The target was a Dabb family protein from Clostridia.

Target sequence: MIRHIVLFRIRDEFKDEIPQLVKNFYGMKGKIEGMLDLEAGQDVLHSERSYDLALITVFDSMASFQAYQTHPVHMPVKKRMHEVRSASVACDYEF

Starting minibinder sequence: LLEAFQKLIDELKKAGDNPGDQQEIANLITELMGKAAEFEKKVNAEDREFLEAFIEMLELYRKGIPLPQNDRDELLEFLSSGKEFVKAMMIAHS

Folding the sequences together gives this model.
């Protein structure tokens, strides 16, 4: 299985949108073949090293994770994140 | 079309942060967008919808130039996925 973890920083003018961005992530749940789990959340610590929200997804295989990158359910969510984020970082691990 | 994918993939793997490399990435994104738009005219409505969404994402990456290494890596992953999808379309429409 593959766990895909992304942390986002959101541009100041869009920070009020973060609850909706989390809802958009949950809107993908159950709609993408090979995605076994999805969790997302807004940061509560607000430290200098904190990002603003996280997405955690689990895929049954690397092939399913690769297909996710351009999946039609994912693409509009990816587009909005691109429009509003100032930074993102990722970690992907097998388990 | 597949050639344009590969040129951009190859450039992203070797590119640094300097303005020359960043301009070459922008040029290759523009080329890929143009090739994808021409192919769009030859496919069914569902595949056209995918290509339109794909081109919109490429435009967002181009607008983000200069792309830091993290964003170049993300674009590589996106292109690799997209290239495989386009290969399947070309077989279906050939």
């Amino acid at each position: 299985m593959i766990r895909h973890i992304v942390l986002f920083r959101i541009r100041d003018e869009f920070k009020d949108e973060i609850p909706q961005l989390v809802k958009n992530f949950y809107g993908m749940k159950g709609k993408i073949e090979g995605m076994l789990d999805l969790e997302a959340g807004q940061d509560v610590l607000h430290s200098e090293r904190s990002y603003d929200l996280a997405l955690i997804t689990v895929f049954d295989s690397m092939a399913s994770f690769q297909a996710y990158q351009t999946h039609p359910v994912h693409m509009p969510v990816k587009k909005r994140m691109h429009e509003v984020r100032s930074a993102s970082v990722a970690c992907d691990y097998e388990f | 079309l597949l050639e344009a994918f590969q040129k951009l993939i190859d450039e992203l793997k070797k590119a640094g942060d300097n303005p020359g490399d960043q301009q070459e990435i922008a040029n290759l994104i523009t080329e890929l967008m143009g090739k994808a738009a021409e192919f769009e005219k030859k496919v069914n409505a569902e595949d056209r919808e995918f290509l339109e969404a794909f081109i919109e994402m490429l435009e967002l990456y181009r607008k983000g130039i200069p792309l830091p290494q993290n964003d170049r890596d993300e674009l590589l992953e996106f292109l690799s996925s997209g290239k495989e999808f386009v290969k399947a379309m070309m077989i279906a429409h050939s």

All structures and outcomes were computed rather than measured, with each effect judged by comparing the scores of predicted interfaces.

## Variant 1: F78L

The starting design served as the first reference. F78L replaced a phenylalanine in the binder's fourth helix that lay against target residues T70, M75 and K78. Predicted affinity fell. The variant could not be placed on the target with confidence, but leucine probably covered less of this surface than the broad aromatic ring had, despite being hydrophobic too. F78 was retained.

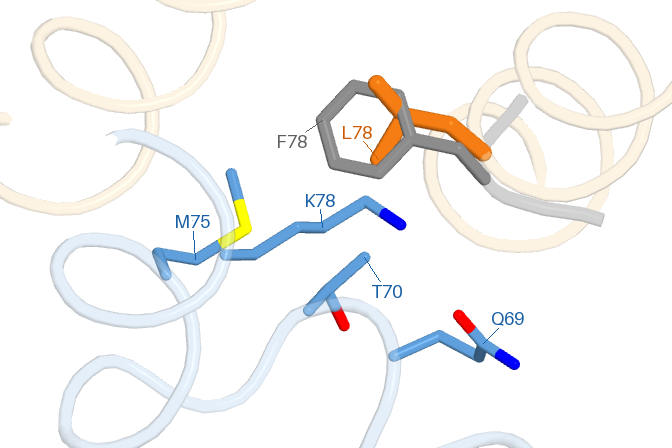
Binder substitution F78L, with the old side chain in gray, the new one in orange, and target Q69, T70, M75 and K78 in blue. Dashes in these pictures mark polar contacts in a single prediction; the description keeps to bonds found in a majority of the models.

## Variant 2: A53D and N70H

A53D put a charge on the binder's third helix, where alanine had grazed target M75. N70H replaced a fourth-helix asparagine that hydrogen-bonded to the backbone of target S88. The variant was predicted to bind more weakly and was set aside. No reliable complex emerged. A carboxylate beside methionine or a disturbed hydrogen bond could each have been responsible.

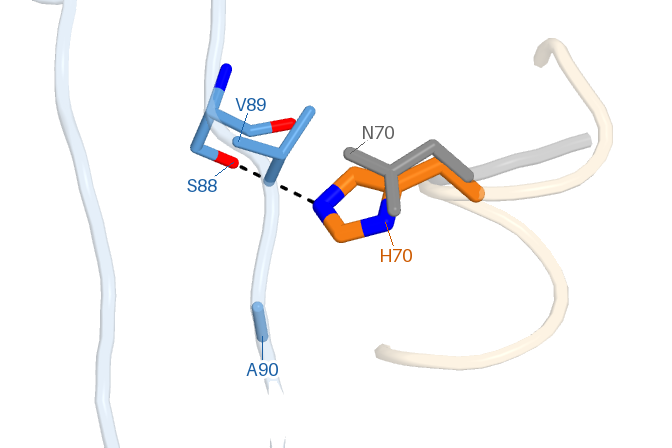
Binder substitution N70H beside target S88, V89 and A90.

## Variant 3: M57Y and E77Q

M57Y changed a third-helix methionine that rested against target K78, K79 and H82, while E77Q neutralized a fourth-helix glutamate in marginal contact with target Q69. The pair was inferior by the score, and the reference stood. The new contacts were uncertain, although a rigid tyrosine ring may have fitted poorly where methionine could bend.

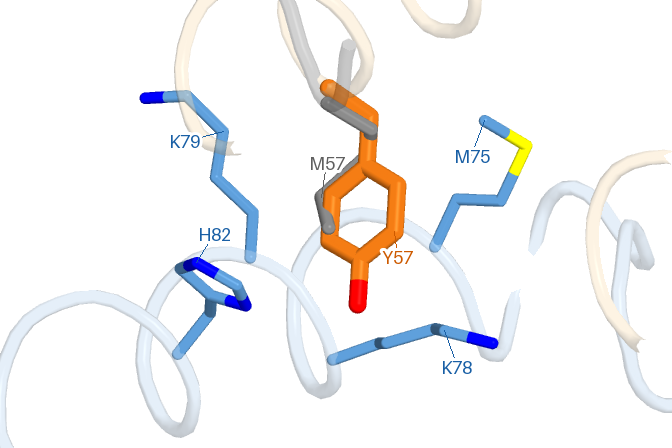
Binder substitution M57Y among target M75, K78, K79 and H82.

## Variant 4: M57T and E74D

M57T shortened the binder side chain lying against target K78, K79 and H82. E74D shortened a fourth-helix glutamate that formed salt bridges with target K78 and R85 and a hydrogen bond with H82. Predicted affinity decreased, and neither substitution was kept. The binding geometry was unresolved. Threonine offered less nonpolar surface, and aspartate may have supplied the charge without the necessary reach.

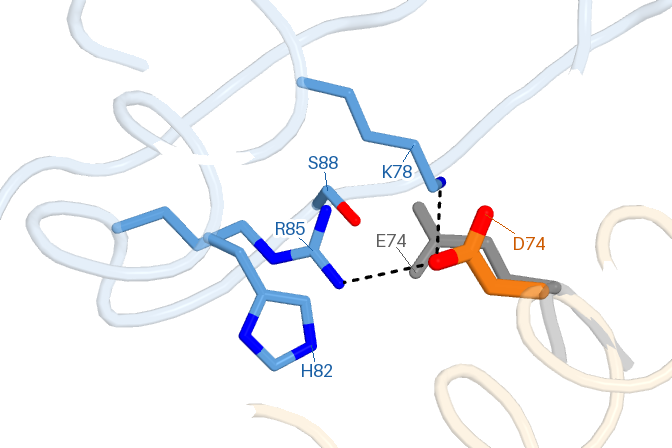
Binder substitution E74D with target K78, H82, R85 and S88.

## Variant 5: D71L and E77K

D71L removed a fourth-helix aspartate that paired with target R85, and E77K reversed a charge at the edge of target Q69. Together they were expected to reduce affinity, so the reference was unchanged. There was no dependable structure to inspect. Leucine could not preserve the salt bridge, which offered a plausible explanation, but the lysine's effect was not isolated.

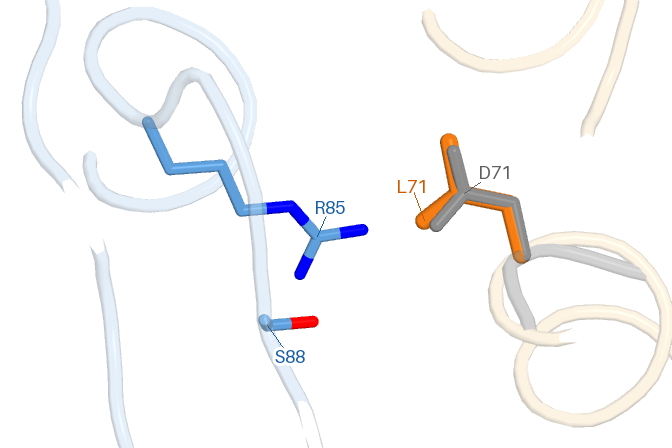
Binder substitution D71L, overlaid on the reference pose, near target R85 and S88.

## Variant 6: M57R and S81P

M57R replaced the binder methionine beside target K78, K79 and H82. S81P replaced a fourth-helix serine that nestled against target Q66, Q69 and T70, hydrogen-bonding to T70 and the backbone of Q66. Predicted affinity fell sharply, and both were discarded.

The variant had no well-defined placement, and either substitution might have explained the loss. Arginine brought positive charge toward the target's lysines. Proline removed the serine hydroxyl and, lacking a backbone amide hydrogen, could also have distorted the helix.

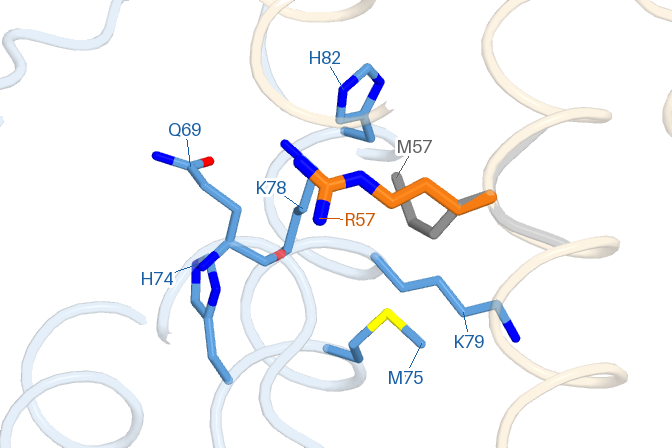
Binder substitution M57R, overlaid on the reference pose, with target Q69, H74, M75, K78, K79 and H82.

## Variant 7: F50W and E77R

F50W enlarged a third-helix ring that contacted target T70 and M75. E77R replaced the binder glutamate that brushed target Q69. The variant was predicted to bind more tightly and became the reference.

Binder W50 kept the phenylalanine's contacts, reached target P72 and formed a hydrogen bond to the backbone of target T70. Binder R77 only skimmed target Q66 and Q69. Elsewhere, the salt bridge from binder E56 to target K79 disappeared, as did the hydrogen bond from binder N70 to target S88. Tryptophan's larger surface and ring NH suggested a reason for the gain, although the credit could not be divided between the substitutions.

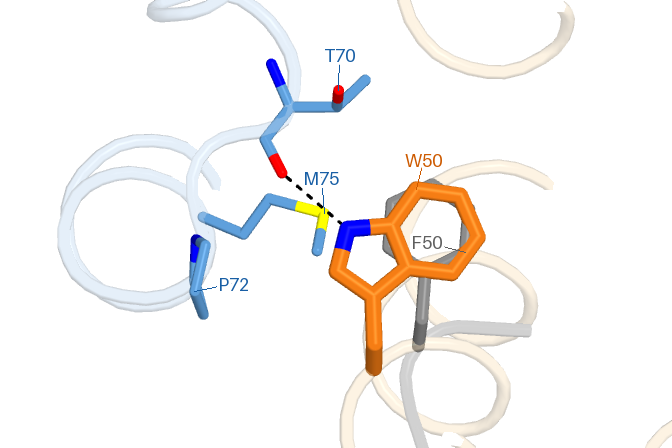
Binder substitution F50W against target T70, P72 and M75.

## Variant 8: L76Y and A88E

L76Y and A88E altered positions in the binder's fourth helix that had no consistent contact with the target. Predicted affinity was essentially unchanged, and variant 7 remained the reference. Neither new side chain engaged the target steadily, which probably explained why an added ring and an added charge mattered so little.

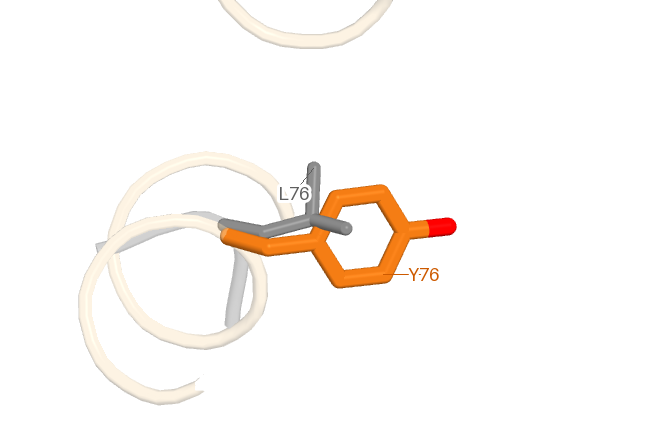
Binder substitution L76Y, with no target residue near enough to be drawn.

## Variant 9: E74D and F78L

E74D shortened the binder's salt-bridge partner for target K78 and R85, and F78L removed the ring that now lay against target Q69, T70, M75 and K78. The combination was far inferior by the score and was dropped. Its contacts could not be assigned reliably. The result agreed with variants 1 and 4, and suggested that preserving charge and hydrophobicity was insufficient when the side chains became smaller.

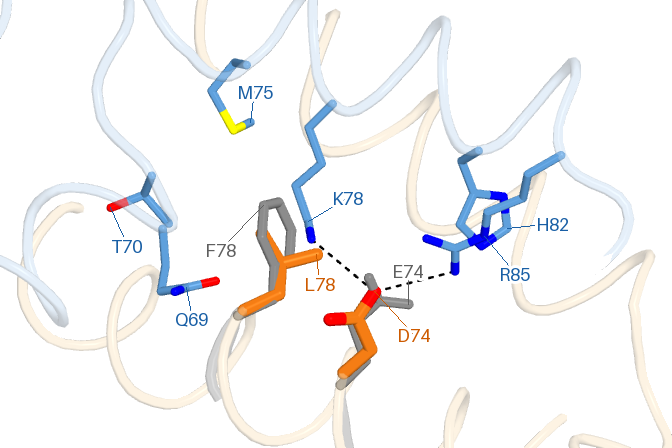
Binder substitutions F78L and E74D with target Q69, T70, M75, K78, H82 and R85.

## Variant 10: W50T and S81G

W50T removed the binder ring that covered target T70, P72 and M75 and bonded to the T70 backbone. S81G removed the serine side chain from a hydrogen-bonding site at target Q66 and T70. The variant was predicted to bind much more weakly and was not kept. No trustworthy arrangement was found, perhaps because both helices had lost their hold around target T70 at once.

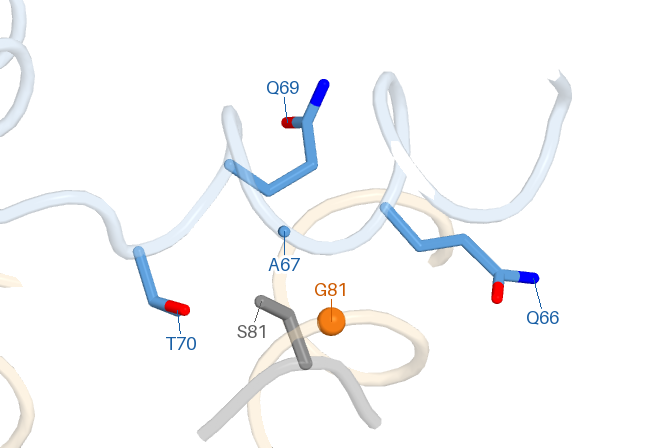
Binder substitution S81G beside target Q66, A67, Q69 and T70.

## Variant 11: G82Q

G82Q added a side chain to a fourth-helix glycine that only lightly touched target T70. Predicted affinity decreased steeply, and glycine was retained. Although the bound structure was uncertain, the likeliest reason was crowding. A glycine with little contact can still matter by letting a helix approach the target closely.

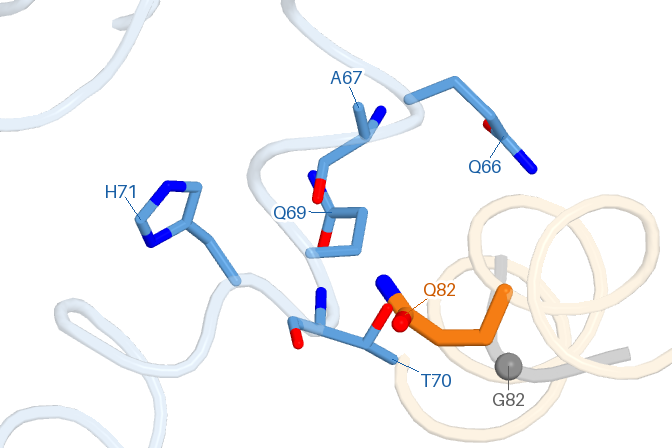
Binder substitution G82Q, overlaid on the reference pose, with target Q66, A67, Q69, T70 and H71.

## Variant 12: G82N and F85G

G82N and F85G changed binder residues about one helical turn apart, both in slight contact with target T70. The pair was expected to reduce affinity greatly and was rejected. The model gave no clear binding mode. Crowding at binder position 82 was again plausible, while the new glycine at 85 may have made the helix less stable.

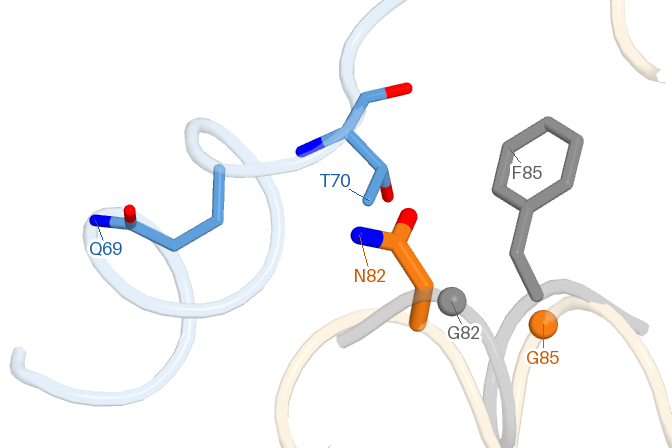
Binder substitutions G82N and F85G, overlaid on the reference pose, near target Q69 and T70.

## Variant 13: A53Q and M57R

A53Q enlarged a binder alanine that now sat against target M75, and M57R replaced the methionine contacting target K78, K79 and H82. Predicted affinity fell far below that of the reference, which was kept. The new contacts remained undetermined. As in variant 6, the target's lysines may have repelled arginine, and glutamine may have been too large or polar for the alanine's place.

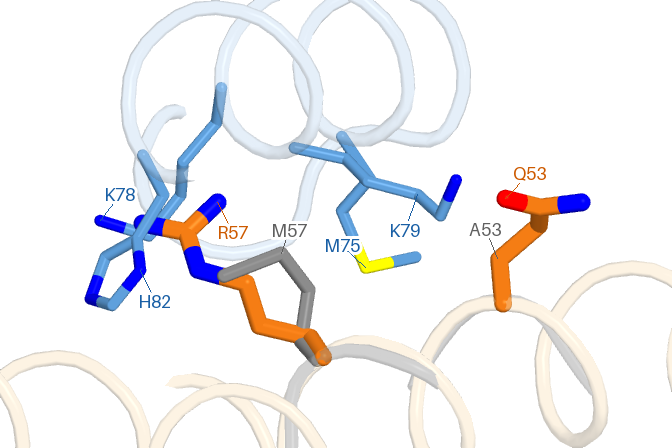
Binder substitutions M57R and A53Q, overlaid on the reference pose, with target M75, K78, K79 and H82.

## Variant 14: W50K and M57H

W50K replaced the binder tryptophan spanning target T70, P72 and M75, while M57H put a polar ring where methionine had met target K78, K79 and H82. This variant was markedly inferior by the score and was not carried forward. It could not be positioned reliably. Both substitutions made the third helix's binding face more polar, which probably weakened its nonpolar packing.

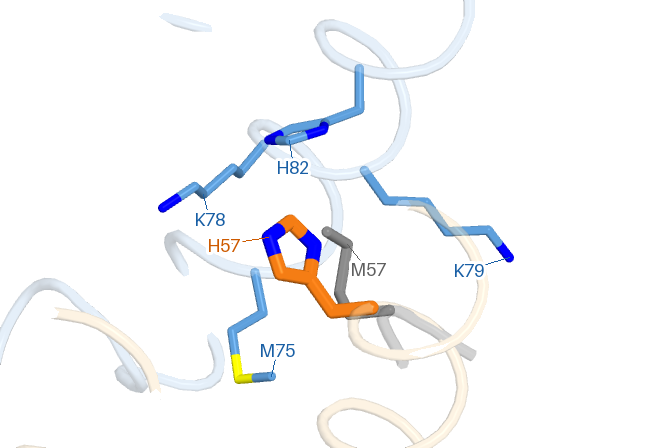
Binder substitution M57H among target M75, K78, K79 and H82.

## Variant 15: R77L

R77L replaced the binder arginine that made only glancing contact with target Q66 and Q69. Predicted affinity rose, and this variant became the reference.

Binder L77 settled against target Q69, and the hydrogen bond from binder N70 to the backbone of target S88 returned. Because the substitution came alone, the gain could be assigned to it. Leucine favors helices and probably fitted the carbon portion of the glutamine side chain better than the long, flexible arginine had.

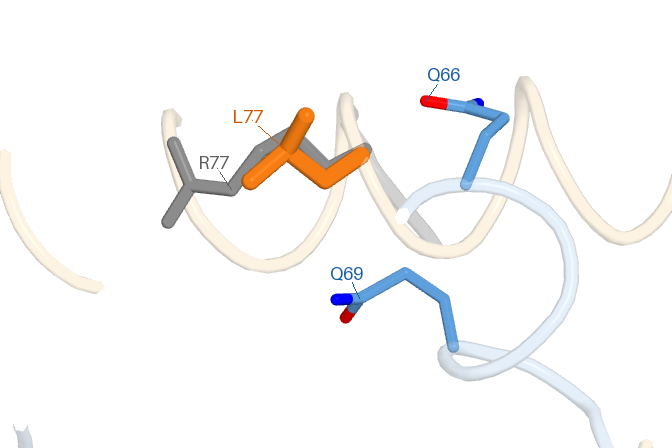
Binder substitution R77L beside target Q66 and Q69.

## Variant 16: M57D and L60Y

M57D introduced an acid where binder methionine had contacted target K78, K79 and H82. L60Y enlarged a third-helix leucine that rested on target K79 and E83. The variant was predicted to bind far more weakly, so variant 15 remained the reference.

Binder D57 formed a salt bridge with target K78, binder E56 regained its bridge to target K79, and binder Y60 lay against target H82. However, binder Y61 lost its hydrogen bond to target K78, and binder F54 and F78 lost contact with target T70 and M75, respectively. The new ion pairs apparently could not repay the lost packing and the cost of stripping water from charged groups.

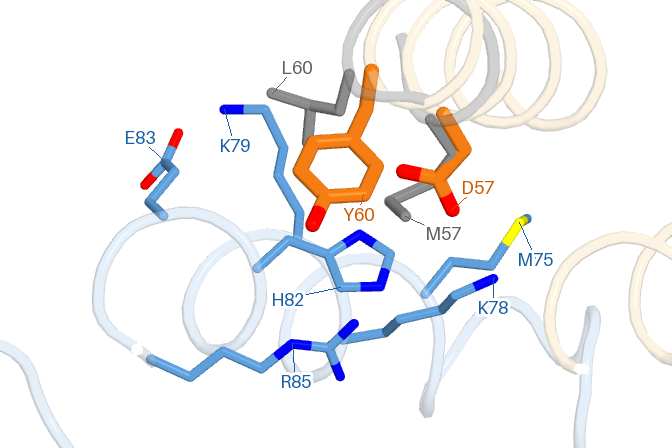
Binder substitutions M57D and L60Y with target M75, K78, K79, H82, E83 and R85.

## Variant 17: M57I and F85K

M57I placed a branched hydrocarbon at the binder position facing target K78, K79 and H82. F85K replaced a phenylalanine that scarcely reached target T70. Predicted affinity increased, and both substitutions entered the reference.

Binder I57 contacted target M75, K78 and K79, exchanging H82 for M75, while binder K85 stayed at the fringe of target T70. Isoleucine plausibly suited the nonpolar surface formed by the methionine and the lysines' carbon chains. Lysine may also have suited the edge of the interface, and neither substitution was tested alone.

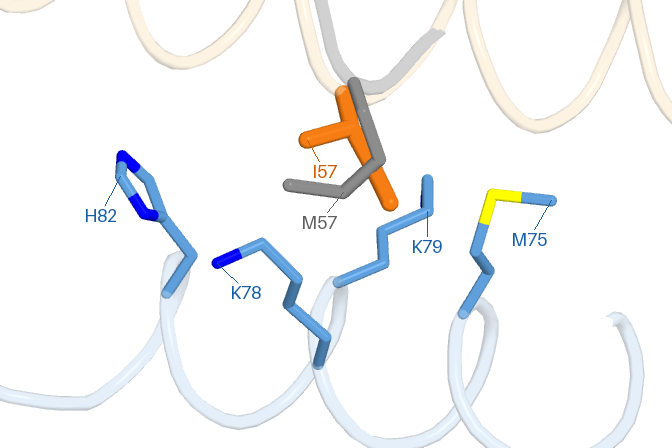
Binder substitution M57I among target M75, K78, K79 and H82.

## Variant 18: G82K and K85S

G82K and K85S replaced two binder residues that each grazed target T70. Predicted affinity decreased greatly, and neither was adopted.

Binder K82 hydrogen-bonded to the backbone of target Q66, binder S85 made no lasting contact, and the binder shifted. Its E56 and L60 gained contact with target M75 and K78, respectively, but its W50 lost both the backbone hydrogen bond to target T70 and the packing against T70 and M75. Consistent with variants 11 and 12, a side chain at position 82 seemed to force the binder out of its close fit.

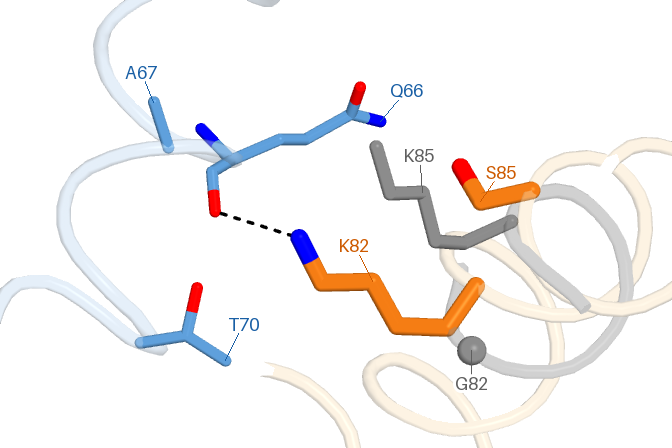
Binder substitutions G82K and K85S, with the previous binder overlaid on the new pose, near target Q66, A67 and T70.

## The final design

Variant 17 was the best overall and was predicted to bind far more tightly than the starting design. It carried F50W, M57I, E77L and F85K relative to the start, and its interface was modelled with confidence.

Final sequence: LLEAFQKLIDELKKAGDNPGDQQEIANLITELMGKAAEFEKKVNAEDREWLEAFIEILELYRKGIPLPQNDRDELLLFLSSGKEKVKAMMIAHS

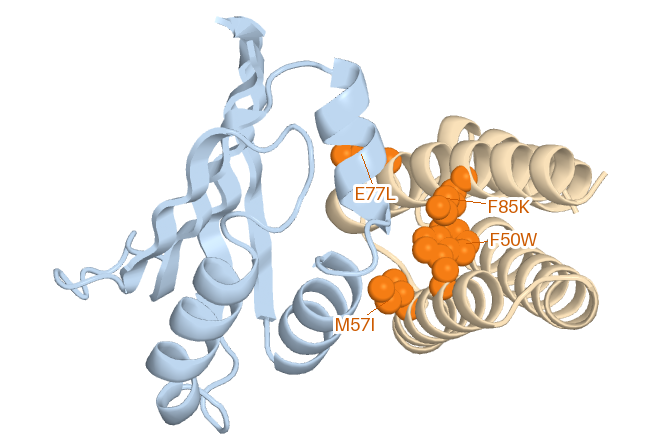
The whole final complex, with the target in pale blue, the binder in pale orange and the side chains that differ from the start as orange spheres.

## What the predictions favored

The predictions favored a nonpolar face on the binder's third and fourth helices, laid across target T70, M75, K78 and K79. Its preferred residues were tryptophan at binder position 50, which combined packing with a backbone hydrogen bond, isoleucine or methionine at 57, and phenylalanine at 78. Binder A53, F54 and L60 completed this face, and leucine at 77 extended it to target Q69.

Polar contacts bordered the packing. Binder E74 paired with target K78 and R85, and binder D71 with target R85. Binder Y61 hydrogen-bonded to target K78, binder N70 to the backbone of target S88, and binder S81 to target Q66 and T70. Next to that serine, glycine at 82 appeared to allow the close approach, whereas binder positions 76 and 88 tolerated change.

The predictions disfavored every side chain tried at binder position 82 and the smaller leucine at 78. They also disfavored variants with charged, polar or aromatic residues at 57, larger polar residues at 53, no ring at 50, no acid at 71, a shorter acid at 74, or proline or glycine at 81. The evidence was most direct at positions 77, 78 and 82, where single substitutions were compared. Elsewhere it rested on paired substitutions and modelled contacts.